User: The target is a redoxin domain-containing protein from Heliomicrobium: MKNMMTKWFLAPVLLLSLAAGGCVSTEGGNNSSAGDSPSAPSAASNDPVAAVKGKKAPDFTLTSLYGKEESLSNYKGTPVVINFWASWCPPCRSEMPDLNEFAKEYEGRVAVLGVNLTFNDKEADVQKLVQKLDIKFPILLDKNPSHAAAAAYGIQPIPATFFIDKDGNIADVLIGAARSKNDFVKRVEPLLK

The starting design is a 63-residue minibinder: DEYVSEEEIKKMVYEYAKEQGLDPDEFYKRFLKMFGYFLKKQKFNRKQIKEMLEIFLERYLEQ

Predicted starting complex, target first:
């Protein structure tokens, strides 16, 4: 009967503040290492989006809301749109209809995966919202704060959307809510060529 | 639209708890346990905080 929210809340903070990755990406200051690197990290390194473009997307294996196990690596050969969200998150909720419409239009050409921060959410609320919004794309449950997919992707603000090319590399990232479906379309279309 | 400060959020949470007949200090403490990380990482406007409070209340009352 421990407060599950308390444990999960603290764990995500620790994992994200660990951001040696995040700190390293923005780490113009190698604070615990030989200090700031001999050459300054490039100014582009201060932008978390620029630091991840072109890199291999971290793999994950997560169970869907309906019990199916899914791994990112299963989608090699197909562009993937990964959306990190929580059911309590107002900007996440506001963009979900557009993401859902996008997923419907690109079915068979693009895989859309909604990765729910379940370690900081309640599965019953996730199910309720998915049903209310008639979400058609897979919802994957990121339950384990010690090995969270969100932490591997360096998630800080939500929603965050990663655009994965067919080779499994991060081609683009959208931080914050899409303003319209077009924000998804314009980032995925180059990946279909 | 207008993002609210951390101090204004605390005021909103206290007022909401009082409206619900709840202990504001305990309600705010648990609100921060759930949302504190994201409140430090991103900004929310007043409408968004109100929506989060409604969701949080439901979870708070279930415990």
């Amino acid at each position: 009967m421990k407060n599950m929210m308390t444990k999960w809340f603290l764990a995500p903070v620790l994992l994200l503040s660990l951001a040696a990755g995040g700190c390293v990406s923005t780490e113009g200051g190698n604070n615990s290492s030989a200090g700031d690197s001999p050459s300054a990290p490039s100014a582009a390194s201060n932008d978390p989006v620029a630091a991840v473009k072109g890199k291999k997307a971290p793999d994950f294996t997560l169970t869907s809301l309906y019990g199916k196990e899914e791994s990112l690596s299963n989608y090699k050969g197909t562009p993937v749109v990964i959306n990190f969200w929580a059911s309590w998150c107002p900007p996440c909720r506001s963009e979900m209809p557009d993401l859902n419409e996008f997923a419907k239009e690109y079915e068979g050409r693009v895989a859309v995966l909604g990765v729910n921060l379940t370690f900081n959410d309640k599965e019953a609320d996730v199910q309720k919202l998915v049903q209310k919004l008639d979400i058609k794309f897979p919802i994957l449950l990121d339950k384990n704060p010690s090995h969270a997919a969100a932490a591997a992707y360096g998630i800080q603000p939500i929603p965050a959307t990663f655009f994965i090319d067919k080779d499994g590399n991060i081609a683009d990232v959208l931080i914050g809510a899409a303003r319209s479906k077009n924000d998804f379309v314009k980032r995925v279309e180059p990946l279909l060529k | 639209d207008e993002y609210v400060s951390e101090e204004e959020i605390k005021k909103m949470v206290y007022e909401y708890a009082k409206e619900q007949g709840l202990d504001p200090d305990e309600f705010y403490k648990r609100f921060l346990k759930m949302f504190g990380y994201f409140l430090k990482k991103q900004k929310f406007n007043r409408k968004q905080i109100k929506e989060m409070l409604e969701i949080f209340l439901e979870r708070y009352l279930e415990q």

Where do they meet?

Model: The binder's second and third helices and their connecting loop cover a hydrophobic patch formed by the target's W88, P90, L117, P157 and I158. Polar target residues border it, including N120, D121, K122, D125 and Q156. All structures and changes in binding here are computed, not measured.

User: What does Q42S do to the binder?

Model: It makes a far poorer predicted binder. Q42, in the connecting loop, lies against the target's P157 and hydrogen-bonds to the backbone of I158. With serine, which is probably too short to do both, no reliable placement is found.

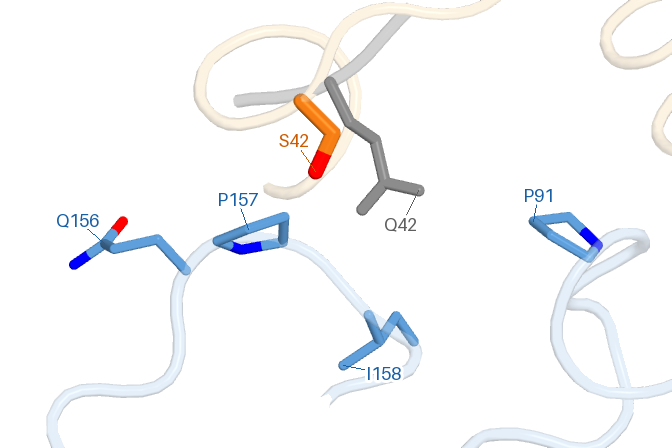
Q42S near target P91, Q156, P157 and I158, with the old side chain gray, the new one orange and target residues blue. In every panel, a dashed line is a polar contact in that particular model; some don't hold up in repeat predictions, and the text doesn't count them.

User: And E62W?

Model: The modelled interaction gets much weaker. E62, late in helix 3, forms a salt bridge with the target's K122. Tryptophan replaces that charge with a bulky ring, and the binding position becomes uncertain.

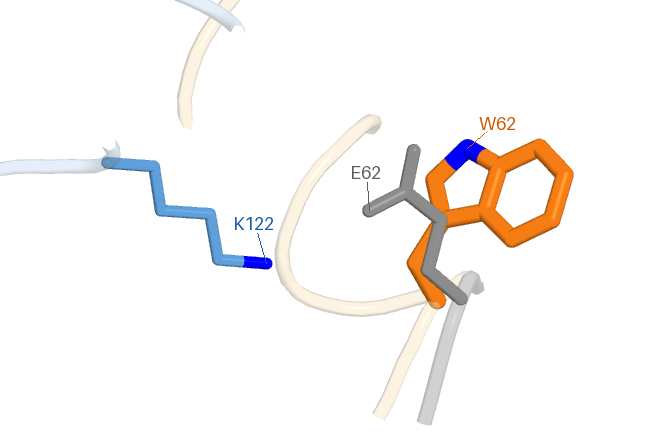
E62W beside target K122.

User: How does M34I fare?

Model: It is a poorer predicted binder, with no dependable pose. M34 in helix 2 rests on the target's W88, and its backbone hydrogen-bonds to N120. Isoleucine branches close to the backbone and may fit less well than a flexible chain.

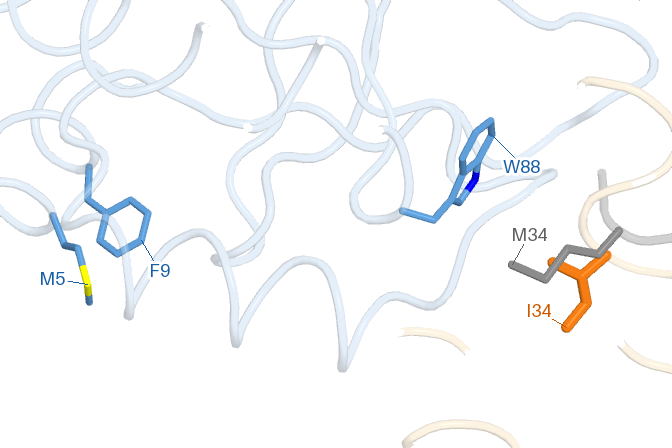
M34I with target M5, F9 and W88.

User: What about M34R together with Q42G?

Model: The modelled interaction weakens sharply, and the placement is unreliable. Arginine brings positive charge near the target's W88, while glycine removes the side chain that reaches P157 and I158. Q42S suggests the second substitution could suffice, but this variant cannot separate them.

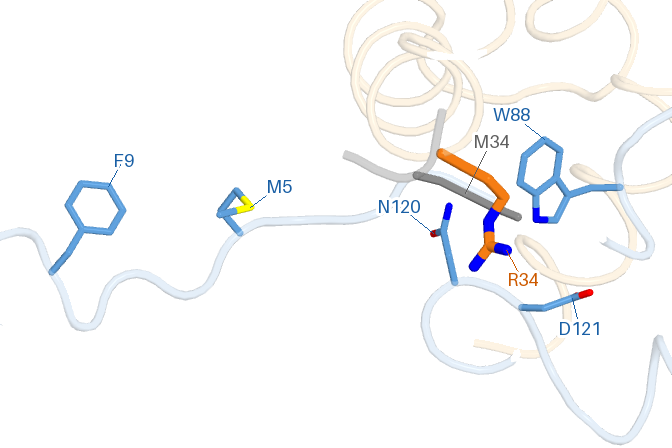
M34R with target M5, F9, W88, N120 and D121.

User: And F38I with Q63R?

Model: This is a much poorer predicted binder, without a settled pose. F38 in helix 2 nestles among the target's W88, L117 and I158, whereas the terminal Q63 only grazes M5. Losing the ring is the likelier cause, though neither substitution appears alone.

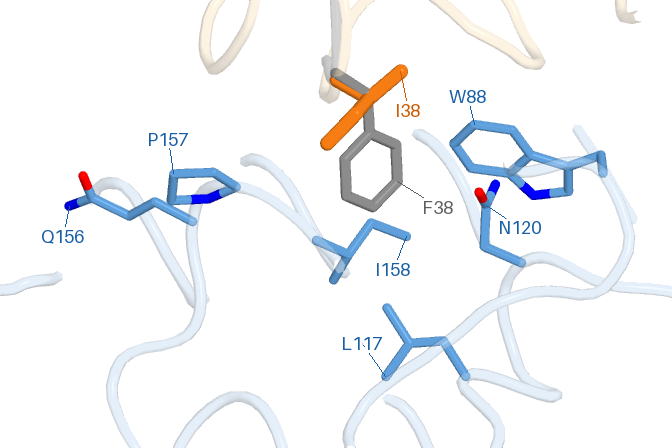
F38I, laid onto the earlier pose, among target W88, L117, N120, Q156, P157 and I158.

User: What happens with E62Q?

Model: The modelled interaction gets weaker, and the pose is in doubt. Glutamine has nearly glutamate's shape but cannot form a salt bridge with the target's K122, so the charge itself seems to matter.

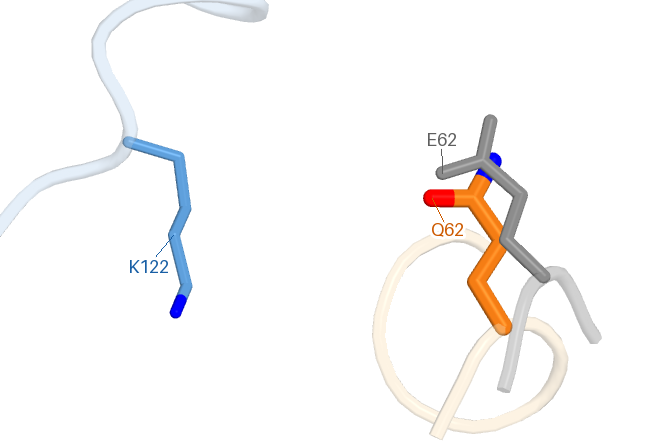
E62Q next to target K122.

User: And E58K?

Model: Predicted binding stays about the same, so the starting design remains the running best. E58 in helix 3 pairs with the target's K128, while K58 finds no lasting partner. Elsewhere, the binder's Y37 comes to rest on the target's Q156. Either this salt bridge contributes little or the new contact offsets its loss.

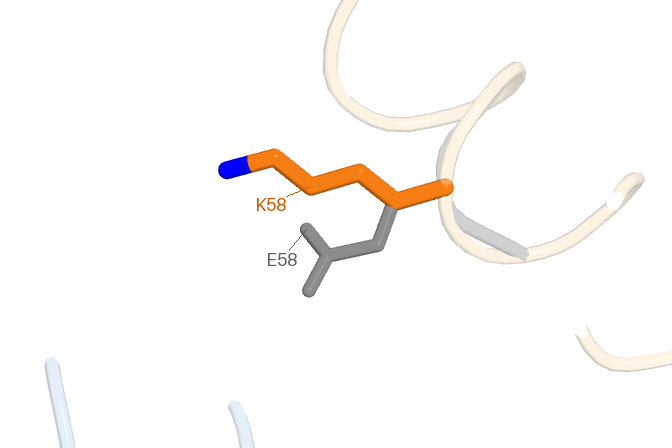
E58K, with the old binder laid onto the new pose and no target residue close enough to draw.

User: What does M52K do?

Model: It gives a far poorer predicted binder. M52 in helix 3 fits against the target's W88 and P90. Burying a charge on that nonpolar surface is probably costly, and no convincing pose emerges.

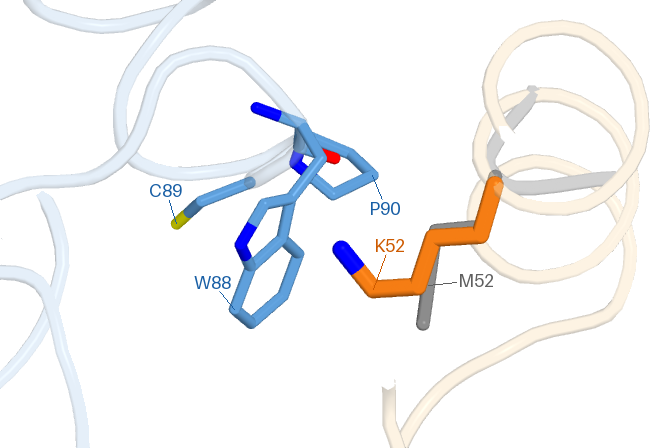
M52K, laid onto the earlier pose, with target W88, C89 and P90.

User: How about Q48F?

Model: The modelled interaction is weaker. Q48 in helix 3 touches the target's P90. Aromatic rings often pair well with proline, but here the placement becomes uncertain, perhaps because the rigid ring lacks room.

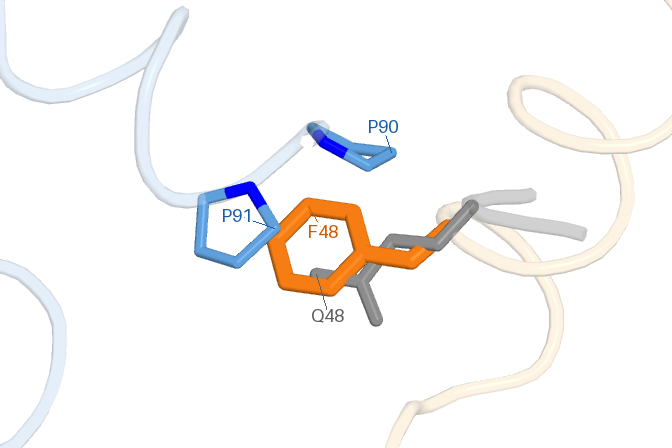
Q48F near target P90 and P91.

User: And E62K?

Model: The result is a poorer predicted binder, with no trustworthy pose. Lysine puts a like charge opposite the target's K122. Losing the salt bridge would account for all three substitutions here, though not for tryptophan faring worst.

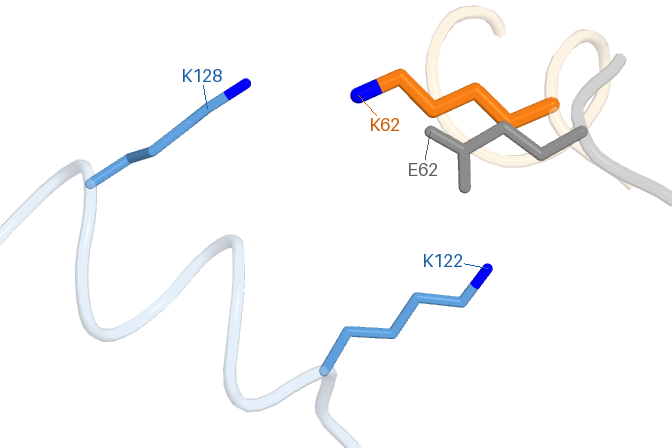
E62K with target K122 and K128.

User: What about M52Q?

Model: The modelled interaction gets far weaker, and the binder cannot be placed reliably. Glutamine is uncharged and close to methionine in size, so the target's W88 and P90 appear to need a nonpolar partner here.

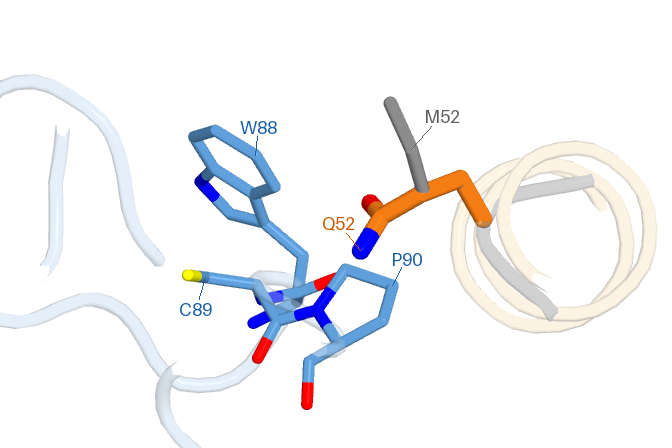
M52Q, laid onto the earlier pose, beside target W88, C89 and P90.

User: And K41Y with E58N?

Model: This variant is a much better predicted binder and becomes the running best, carrying both substitutions forward. In helix 2, Y41 lies on the target's Q156 as K41 does, but offers a broad, uncharged ring. N58 gives up the K128 salt bridge and has no stable partner. The binder's Y37 now meets Q156 and hydrogen-bonds to the backbone of I155, while its R59 presses against D121. The two tyrosines plausibly secure this edge, but the credit belongs to the pair of substitutions, since neither is isolated.

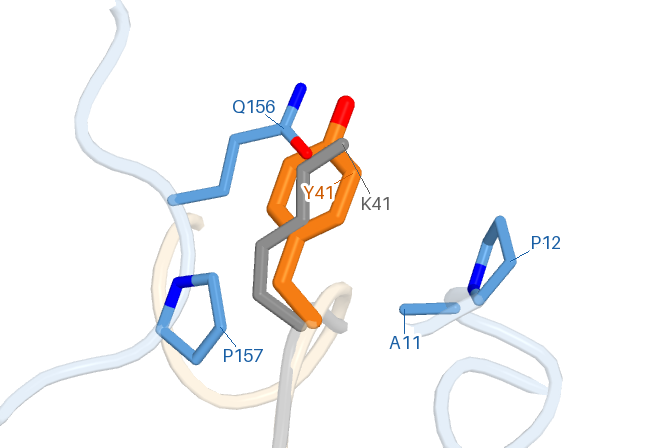
K41Y with target A11, P12, Q156 and P157, the old binder laid onto the new pose.

User: What does K33E do on that background?

Model: The modelled interaction gets stronger, and the substitution joins the running best. K33 in helix 2 has no steady partner on the target, and E33 only brushes L15 and L16. The binder shifts position, but these faint contacts do not explain the gain.

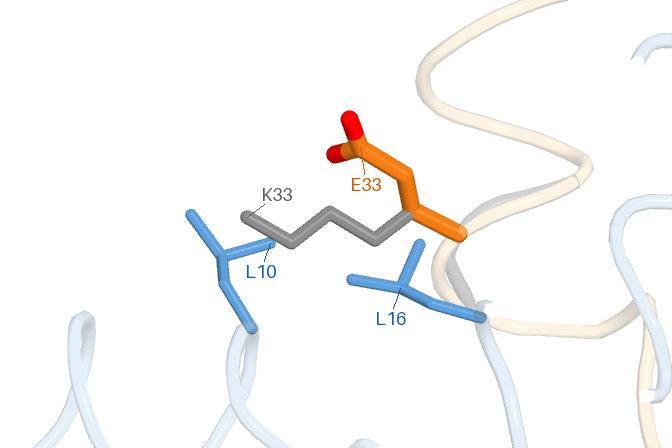
K33E near target L10 and L16, the old binder laid onto the new pose.

User: And M34Q?

Model: It makes a better predicted binder and is kept in the running best. The pose moves again. Residue 34 leaves the target's W88, retains its backbone hydrogen bond to N120, and adds another to N120's backbone. A slender, neutral amide seems suited to this polar rim, where isoleucine could not supply the extra bond.

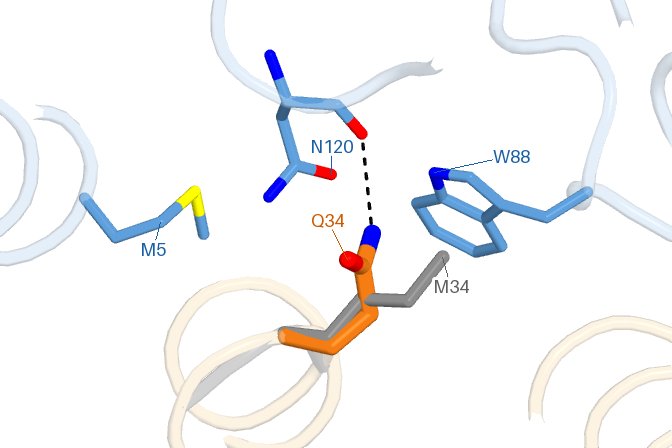
M34Q with target M5, W88 and N120, the old binder laid onto the new pose.

User: What about Q34K?

Model: The modelled interaction becomes much weaker, so Q34 stays. K34 keeps both hydrogen bonds to the target's N120 and touches W88, while the binder shifts and its R59 gains packing on D121. Those contacts do not account for the drop. Positive charge may be unwelcome here, which would also fit the M34R variant, although that one carries Q42G too.

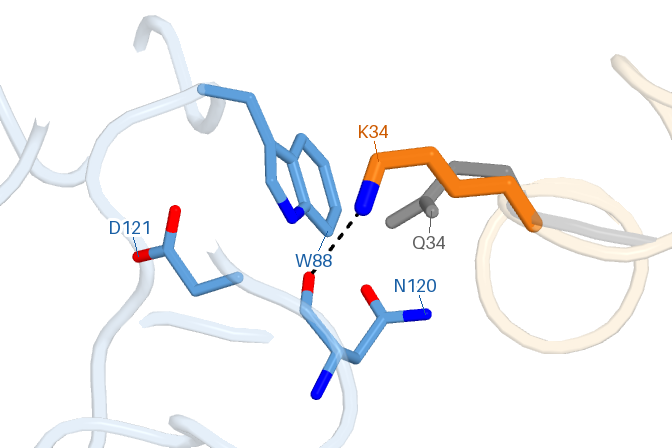
Q34K with target W88, N120 and D121, the old binder laid onto the new pose.

User: And L32I?

Model: The modelled interaction is essentially unchanged, and the running best keeps L32. Neither side chain at this helix 2 position makes lasting contact with the target, and both are similarly hydrophobic.

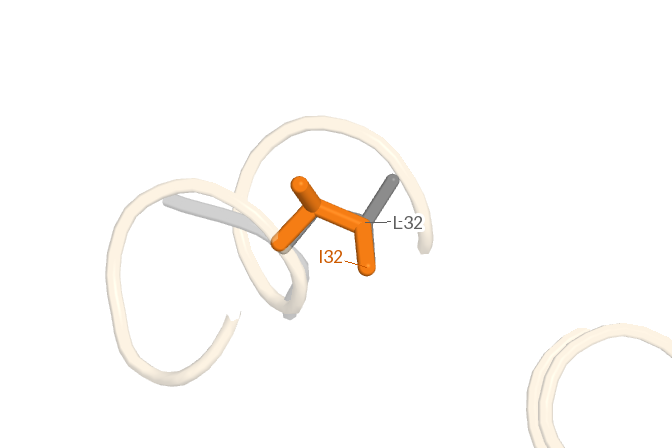
L32I, with no target residue near enough to draw.

User: Which design comes out best overall?

Model: The one carrying K33E, M34Q, K41Y and E58N: DEYVSEEEIKKMVYEYAKEQGLDPDEFYKRFLEQFGYFLKYQKFNRKQIKEMLEIFLNRYLEQ

It is a far better predicted binder than the starting design, and its interface is modelled with confidence.

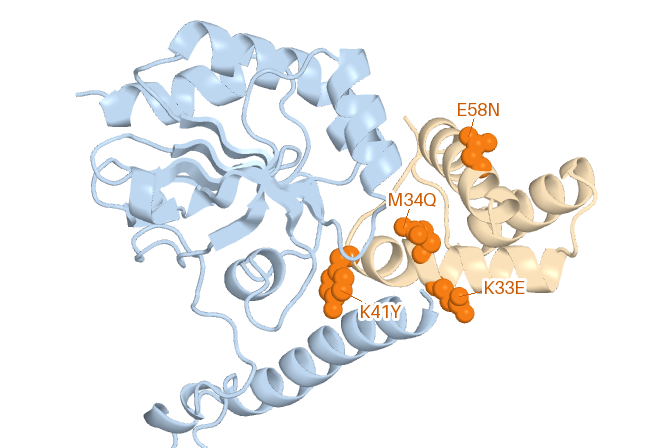
The whole final complex, with the target pale blue, the binder pale orange and the side chains that differ from the start as orange spheres.

User: What does this target want from a binder?

Model: The predictions favor a nonpolar core around the target's W88, supplied by the binder's F35, F38, M52 and I55. Position 52 needs to stay hydrophobic, and 38 probably needs its ring, while 35 and 55 are untested.

Around that core, they favor glutamine at 42 to reach the backbone of the target's I158, glutamine at 34 for N120, and a negative charge at 62 for K122. The best design also has tyrosines at 37 and 41 against the target's Q156, and R59 bridging to D121 and D125, though none of these is varied alone. Glutamate is preferred to lysine at 33 for unclear reasons, and the salt bridge from 58 appears dispensable.

The predictions argue against polar or charged side chains at 52, shortening 42, removing the charge at 62, phenylalanine at 48, and isoleucine or lysine at 34.